Engineer: What surface does this minibinder cover on its target, an acylglycerol kinase family protein from an unclassified Arthrobacter?

The target sequence, possibly a single domain, is: MTTPHRFDTITIIFNPNSTGDAPTLAQELSDELVPALPGTEIRLQPTEHAGHAVDLAQKAASAPNALIVSVSGDGGYNEVVNGVMASGSDDAVCAVLAAGNANDHSRVIGRKPLA

The starting binder, 87 residues long, is: LSKEERLRRLLEEMGLEKIRIFEDGDNLIAEARKTLESGSPREAFEFAERLRNELRRAFPGDFIGLHFAYDSFRMALDFFIILRKRQ

Modelled complex:
């Protein structure tokens, strides 16, 4: 008997009009997760307007073993959390990936470990 | 052991740190940090999967939710865990 260790779906919700690096970071996260989690469906889901992330997260959280990732500012994460809570799911997980100009620095610094 | 004590022990056994546990209405809330070794998405999301699975196993019927912030630059996961308090 096997207990699932992986999420069935990971939906990455991002605002394509963000002034930071959110669209690039969303794509990079997807590109890294696809080979890392081969049993998991990775979905890239751009928002189309304010408030859309609530609906997208609610729909995504209705699937079993769902993880919903926000790649946007604090407002986008609040929408994702609200959508997941509105879905009534008891197994969905929310995450936020930090985005913005500091992310360029994080990629550089992440390649220079403290050693 | 109380539910709070069992939760704290589980989080410590899984290597989480800076653990804060408090009550909020009908819920028990935990905040905790996991420092990552590589900081990679594989490491981060596999750990989150394990934590969700362990919480559901250890607190059947009481698990409400798990949220986290992932920052590869800081190589850390910051978790927010929600369990029902005793009815």
């Amino acid at each position: 008997m096997t207990t699932p260790h992986r999420f069935d779906t990971i939906t990455i919700i991002f605002n394509p009009n963000s002034t930071g690096d959110a669209p690039t970071l969303a794509q990079e996260l997807s590109d890294e997760l696809v080979p890392a989690l081969p049993g998991t469906e990775i979905r890239l889901q751009p928002t189309e307007h304010a408030g859309h992330a609530v609906d997208l997260a609610q729909k995504a959280a209705s699937a079993p073993n769902a993880l919903i990732v926000s790649v946007s500012g604090d407002g986008g994460y609040n929408e994702v959390v609200n959508g997941v809570m509105a879905s009534g799911s008891d197994d969905a997980v929310c995450a936020v990936l930090a985005a913005g100009n500091a992310n360029d620095h994080s990629r550089v610094i992440g390649r220079k470990p403290l050693a | 052991l109380s539910k709070e004590e069992r939760l704290r022990r589980l989080l410590e056994e899984m290597g989480l740190e800076k653990i804060r546990i408090f009550e909020d209405g009908d819920n028990l809330i935990a905040e905790a940090r996991k420092t990552l070794e590589s900081g990679s998405p594989r490491e981060a999301f596999e750990f989150a999967e394990r934590l969700r699975n362990e919480l559901r196993r250890a607190f059947p019927g009481d698990f409400i939710g798990l949220h986290f912030a992932y920052d590869s630059f800081r190589m850390a996961l910051d978790f927010f865990i929600i369990l029902r308090k005793r009815q």

Analyst: It covers an exposed strand edge, a hydrophobic patch and the loops beside them. The binder's third strand pairs with the backbone of target Cys94 and Val96. Its second helix lies across target Leu29, Leu33, Leu67 and Val69 and reaches the loops carrying Phe7, Asp90 and Asp91. All structures and changes in binding here come from computation, not measurement.

Engineer: Each step alters the parent sequence, meaning the best binder so far. What happens with Phe45Trp and Phe73Met together?

Analyst: Phe45, on the second helix, sits among target Ile10, Leu29, Leu33, Leu67 and Val69, while binder loop residue Phe73 has no lasting contact. The pair is expected to reduce affinity greatly and is dropped. The binder can no longer be placed reliably. Tryptophan may be too bulky for the patch, but either replacement could be responsible.

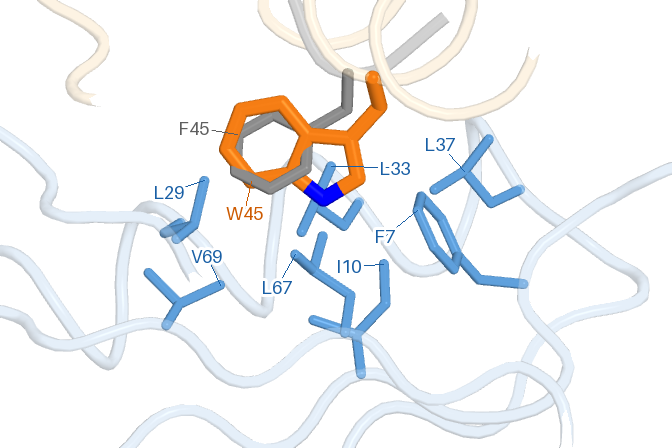
Phe45Trp near target Leu29, Leu33 and Leu67, with the old side chain gray, the new one orange and target residues blue. These views use one predicted model apiece and draw its polar contacts as dashes; the text goes by what most predictions agree on, which may be fewer bonds.

Engineer: What about Phe45Leu with Arg52Glu?

Analyst: Arg52, further along the same helix, touches target Phe7 and Val93 and hydrogen-bonds to the Asp91 backbone. Predicted affinity is far lower, so the parent sequence stays. No dependable bound arrangement emerges. Glutamate cannot donate that hydrogen bond and brings negative charge toward an acidic loop, a plausible cause, though Phe45 changes too.

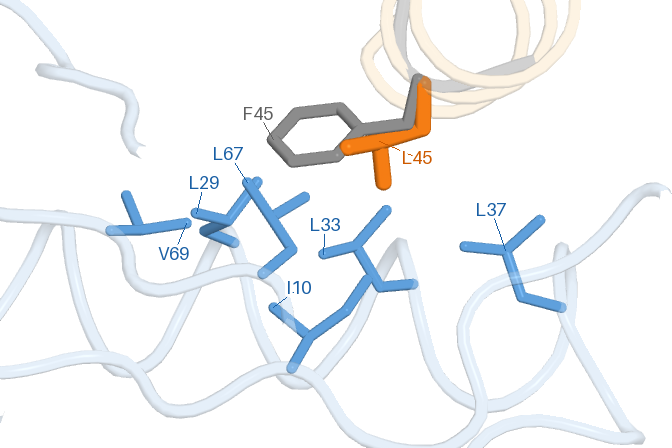
Phe45Leu, overlaid on the earlier design's pose, near target Ile10, Leu33 and Leu67.

Engineer: And Phe45Leu alone?

Analyst: This changes only the ring in the hydrophobic patch. Predicted affinity is about the same, and Phe45 is retained. The binder shifts, leucine reaches just target Leu33 and Leu67, and binder Arg52 gains a hydrogen bond to target Asn65, perhaps offsetting lost packing. That points to Arg52Glu, alone or in combination, as the trouble in the previous step.

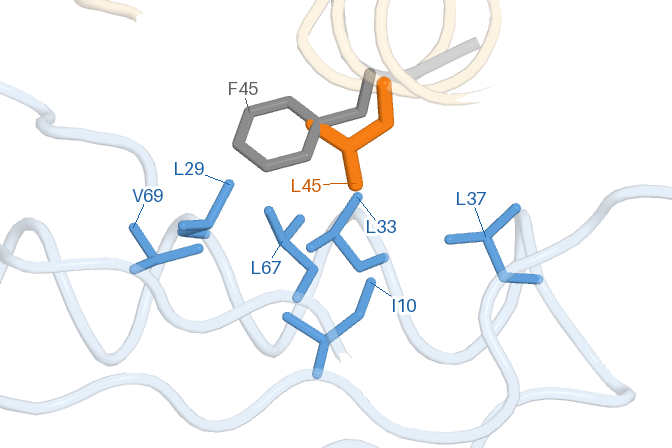
Phe45Leu beside target Leu29, Leu33, Leu67 and Val69.

Engineer: How does Phe68Val fare?

Analyst: Phe68, on the third strand, makes backbone hydrogen bonds with target Cys94 and Val96 and rests against Leu67, Val93 and Ala95. The variant is a much better predicted binder and becomes the parent sequence. Valine keeps the backbone bonds and the Ala95 contact. The binder shifts, bringing its Ala69 against target Ile109 and its Arg52 to target Asn65, while its Phe45 leaves target Ile10. Valine favors strand geometry, and its smaller size may let the whole interface settle more comfortably.

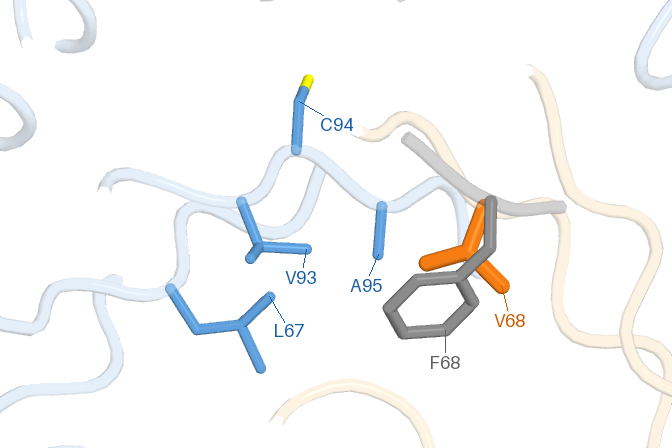
Phe68Val beside target Leu67, Val93, Cys94 and Ala95.

Engineer: What does His67Met do next door?

Analyst: His67 lies against target Val81, Met85 and Cys94. Methionine is expected to reduce affinity sharply, so histidine stays. The modelled complex is too uncertain to show new contacts. Despite those nonpolar neighbors, the site may need histidine's polarity or shape.

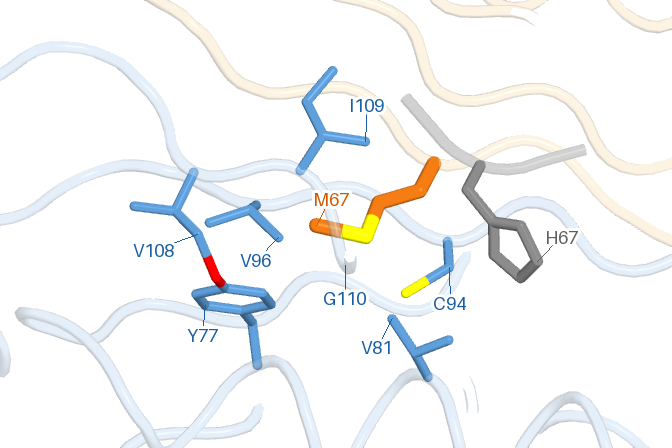
His67Met near target Tyr77, Val81 and Cys94.

Engineer: And His67Leu?

Analyst: It removes the same ring from beside target Val81 and Met85. Predicted affinity is again far lower, and the replacement is discarded. The binder's position is unclear here too, but two nonpolar side chains faring alike suggest that a polar group matters.

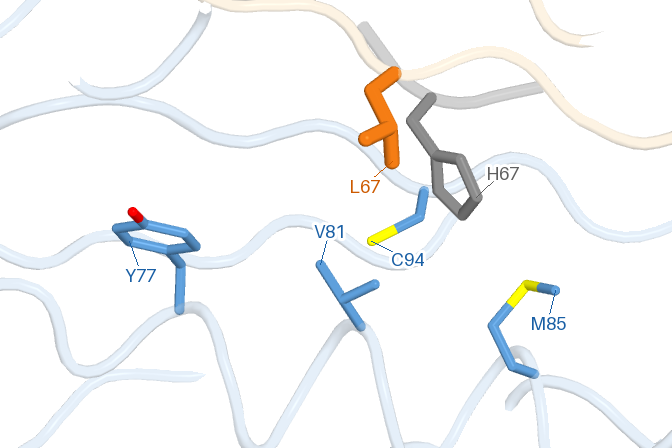
His67Leu near target Tyr77, Val81, Met85 and Cys94.

Engineer: What comes of Leu66Val?

Analyst: Leu66 touches target Val93 and pairs with the Cys94 backbone. Valine makes a much poorer predicted binder and is not kept. It still meets Val93, but the backbone bond disappears, as does the contact of binder Pro41 with target Leu33. A shorter side chain that branches near the backbone may seat this part of the strand less well.

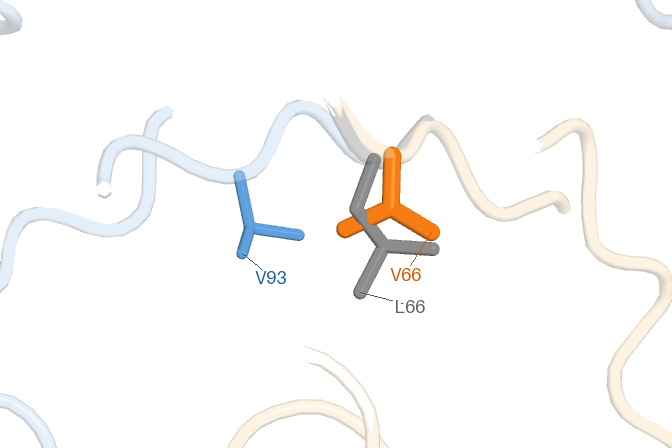
Leu66Val beside target Val93.

Engineer: Suppose Leu66Ala comes with Ala69Ile?

Analyst: Both are on the pairing strand, Leu66 against target Val93 and Ala69 against target Ile109. Predicted affinity is much lower, and neither carries forward. There is no trustworthy placement to inspect. Lost packing at 66 or crowding at 69 could each contribute.

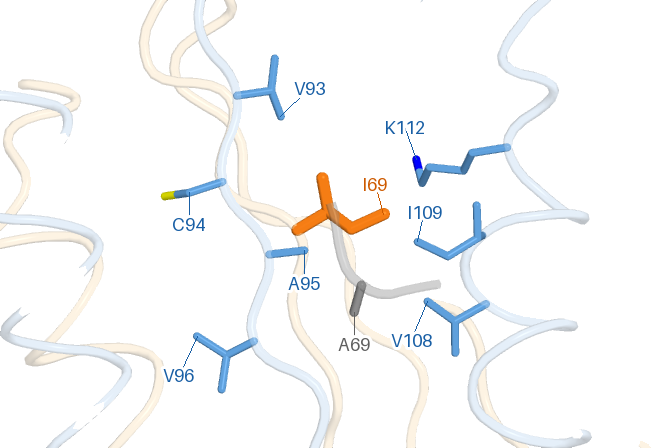
Ala69Ile near target Val96, Val108 and Ile109.

Engineer: What does Phe45Leu do now that the binder has Val68?

Analyst: In this parent sequence, Phe45 contacts target Leu33, Leu67 and Val69. This time leucine is expected to reduce affinity greatly, so phenylalanine remains. Leucine meets target Phe7, Ile10 and Leu67, while binder Pro41 loses target Leu33 and binder Glu49 loses target His5. With the ring at 68 already gone, the interface may be unable to spare another. A replacement tolerated in one background can be costly in the next.

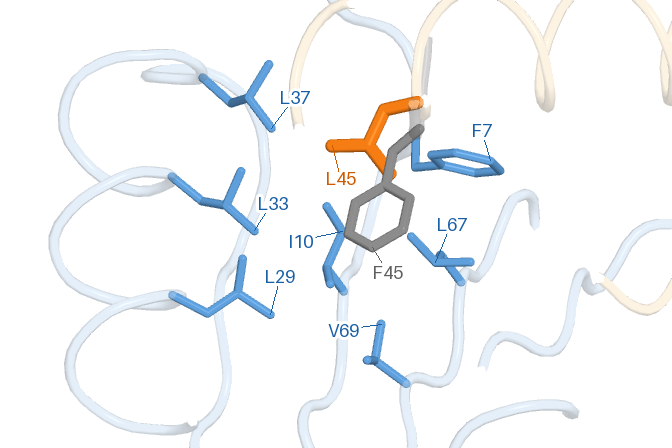
Phe45Leu among target Phe7, Ile10, Leu33 and Leu67.

Engineer: How about Arg56Asp?

Analyst: Arg56, on the second helix, forms a salt bridge with target Asp90, hydrogen-bonds to its backbone and touches Asp91. The variant is a far poorer predicted binder and is set aside. Its docking is unresolved, but repulsion between the new aspartate and that acidic loop is a likely reason.

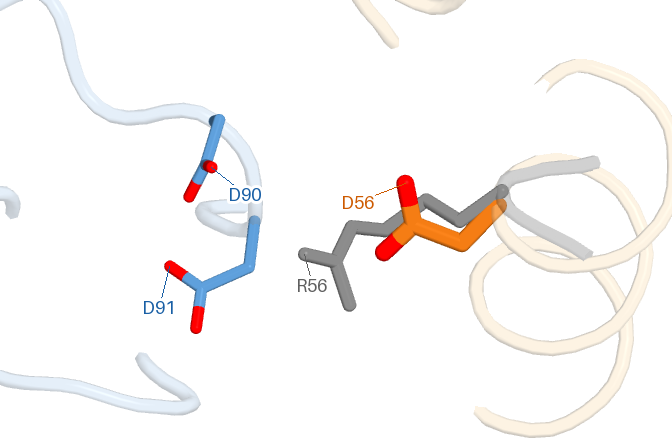
Arg56Asp, overlaid on the earlier design's pose, beside target Asp90 and Asp91.

Engineer: What follows from Arg52His plus Phe79Tyr?

Analyst: Arg52 now hydrogen-bonds to target Asn65 and the Asp91 backbone and lies along Val93. Phe79, on the binder's fourth strand, has no consistent partner. Predicted affinity is far lower, leaving the parent sequence unchanged. No clear binding mode appears. Histidine may be too short for arginine's bonds, although this step does not separate the replacements.

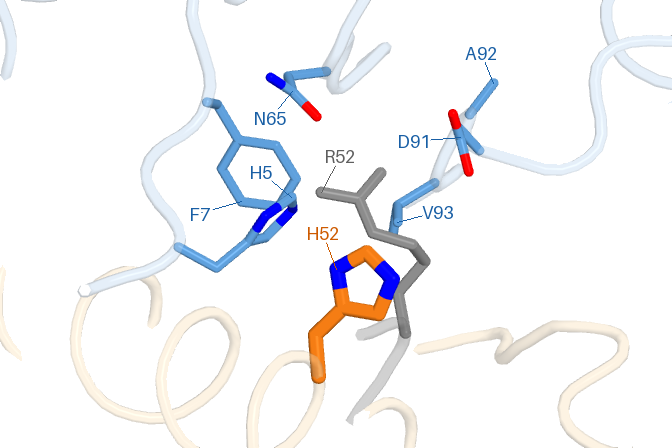
Arg52His near target Asn65, Asp91 and Val93.

Engineer: And Arg42Val with His67Glu?

Analyst: Arg42, on the second helix, touches target Ala36 and sits near the similarly charged Arg6. His67 still adjoins target Val81, Met85 and Cys94. Together the replacements are expected to enhance affinity, and both enter the parent sequence. Glu67 keeps the Val81 contact and hydrogen-bonds to target Tyr77, while Val42 only grazes target Leu33, Ala36 and Leu37. The new bond fits a preference for polarity at 67, and removing arginine may ease repulsion, but neither can be credited alone.

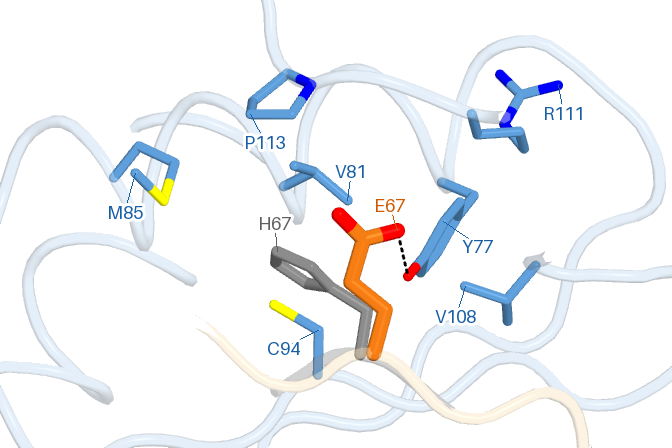
His67Glu beside target Tyr77, Val81 and Met85.

Engineer: What is the effect of Arg56Lys?

Analyst: Arg56 still engages target Asp90 and Asp91. Predicted affinity is essentially unchanged, and arginine stays. Lysine reproduces the salt bridge, the hydrogen bond and the packing. Set beside the aspartate result, this suggests that a long, positive side chain is what counts.

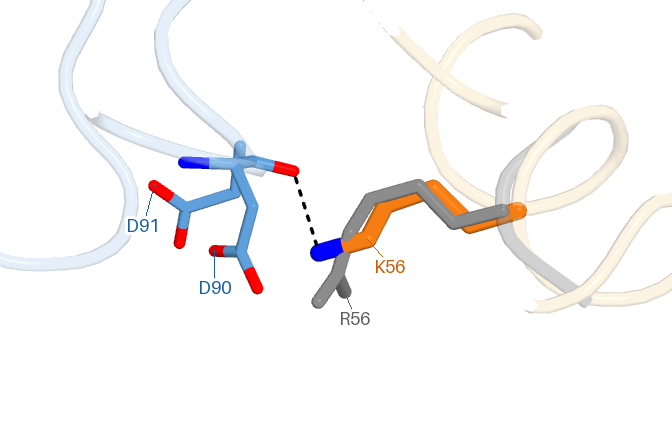
Arg56Lys beside target Asp90 and Asp91.

Engineer: Where do Arg52Ser and Phe79Ile lead?

Analyst: Arg52 links target Asn65 and Asp91, and Phe79 now brushes target Ile109. The result is a much poorer predicted binder, which is dropped. Serine hardly reaches target Asp91 and Val93, isoleucine finds no stable contact, and binder Arg56 loses its bonds to target Asp90. Binder Glu49 and Asn53 gain hydrogen bonds to the backbone of target His5 through Phe7, apparently without compensating. Shortening residue 52 may release the acidic loop, though Phe79Ile could contribute.

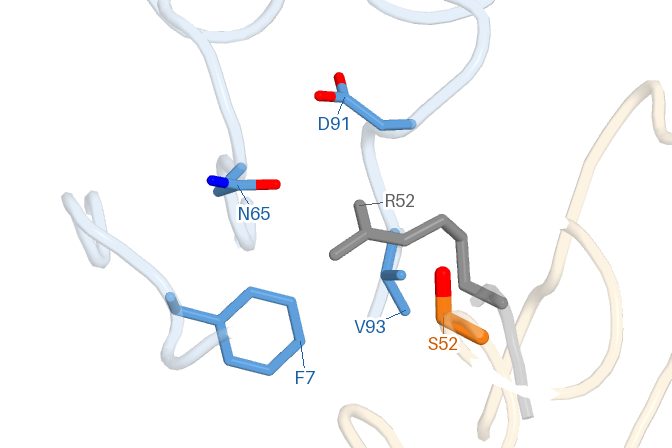
Arg52Ser near target Phe7, Asn65, Asp91 and Val93.

Engineer: What about Ala69Gly?

Analyst: Ala69 now makes only glancing contact with target Val96 and Ser106. Expected affinity is about level, so alanine is retained. Glycine skims target Val96, His105 and Ile109. The methyl group probably adds little here.

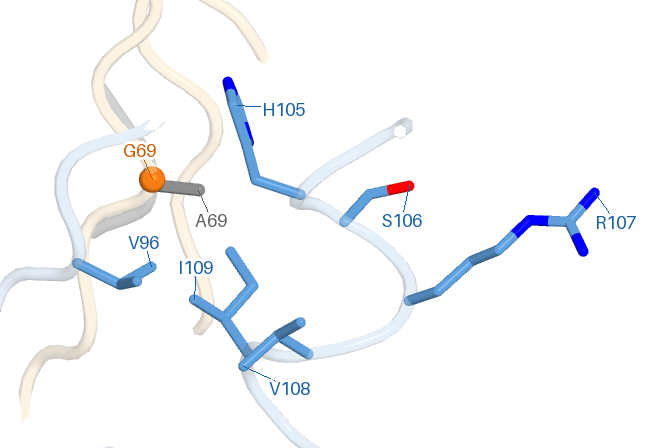
Ala69Gly near target Val96, His105, Ser106 and Ile109.

Engineer: How does Arg52Lys compare?

Analyst: It replaces the arginine bonded to target Asn65 and the Asp91 backbone. The variant is a comparable predicted binder, and the parent sequence holds. Lysine preserves those bonds and the contact with target Val93. Binder Phe45 and Ala48 pick up target Phe7, while binder Phe63 loses target Asp91. Lysine likely substitutes because it offers reach and positive charge together, unlike glutamate, histidine or serine.

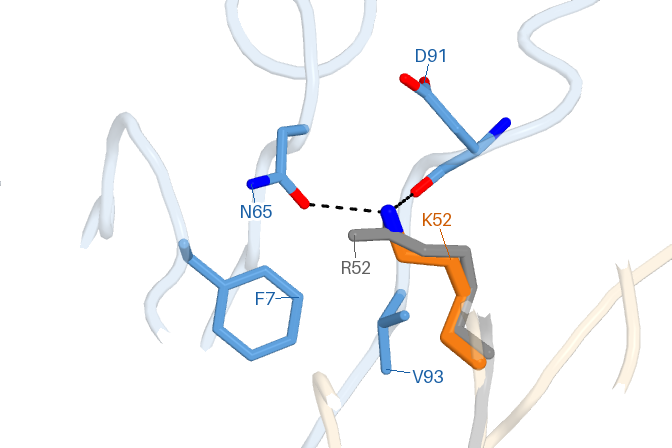
Arg52Lys beside target Phe7, Asn65, Asp91 and Val93.

Engineer: And Ala48Gly with Asp71Gly?

Analyst: Ala48, on the second helix, lightly touches target Phe7, and Asp71, on the third strand, has no persistent contact. Predicted affinity is far lower, so neither replacement is kept. Gly48 loses touch with the target, and Gly71 just reaches target Leu97. The binder shifts, gaining salt bridges to target Arg6 and Glu32, but its Phe45 leaves target Leu29 and its Arg52 loses the bond to target Asn65. Glycine's flexibility may loosen the helix, the strand or both.

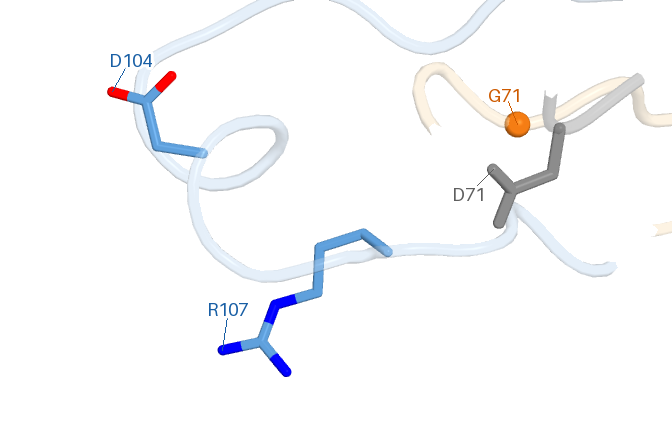
Asp71Gly near target Asp104 and Arg107.

Engineer: Which design is best overall?

Analyst: The one carrying Arg42Val, His67Glu and Phe68Val. Its predicted affinity is far higher than the starting binder's, and its interface is modelled with confidence.

Its sequence is: LSKEERLRRLLEEMGLEKIRIFEDGDNLIAEARKTLESGSPVEAFEFAERLRNELRRAFPGDFIGLEVAYDSFRMALDFFIILRKRQ

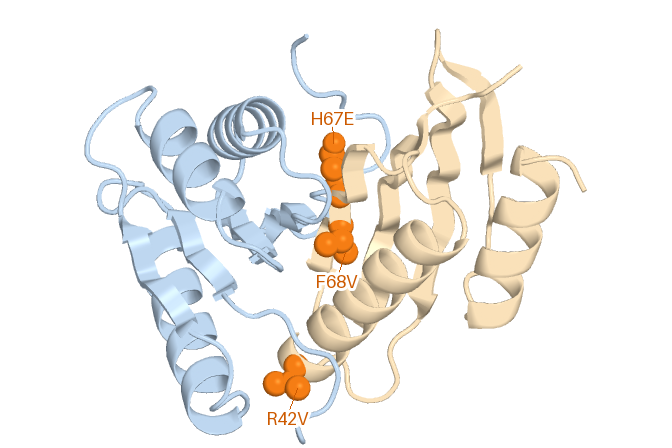
The final complex, with the target pale blue, the binder pale orange and side chains that differ from the start as orange spheres.

Engineer: So what does this target want from a binder?

Analyst: The predictions favor a strand paired with target Cys94 and Val96, carrying leucine at binder position 66 and compact valine at 68. Between them, a polar residue seems preferred, with glutamate able to reach target Tyr77. On the binder's helix, they favor phenylalanine at 45 for the hydrophobic patch, and arginine or lysine at 52 and 56 for target Asn65, Asp90 and Asp91. An uncharged residue at 42 may also help, though it appears only alongside Glu67.

They argue against methionine or leucine at 67, shortening 66, aspartate at 56, and shrinking 45 once 68 is valine. Less certainly, since the evidence comes from paired replacements, they disfavor short or acidic residues at 52, extra bulk at 45 or 69, and glycines at 48 and 71.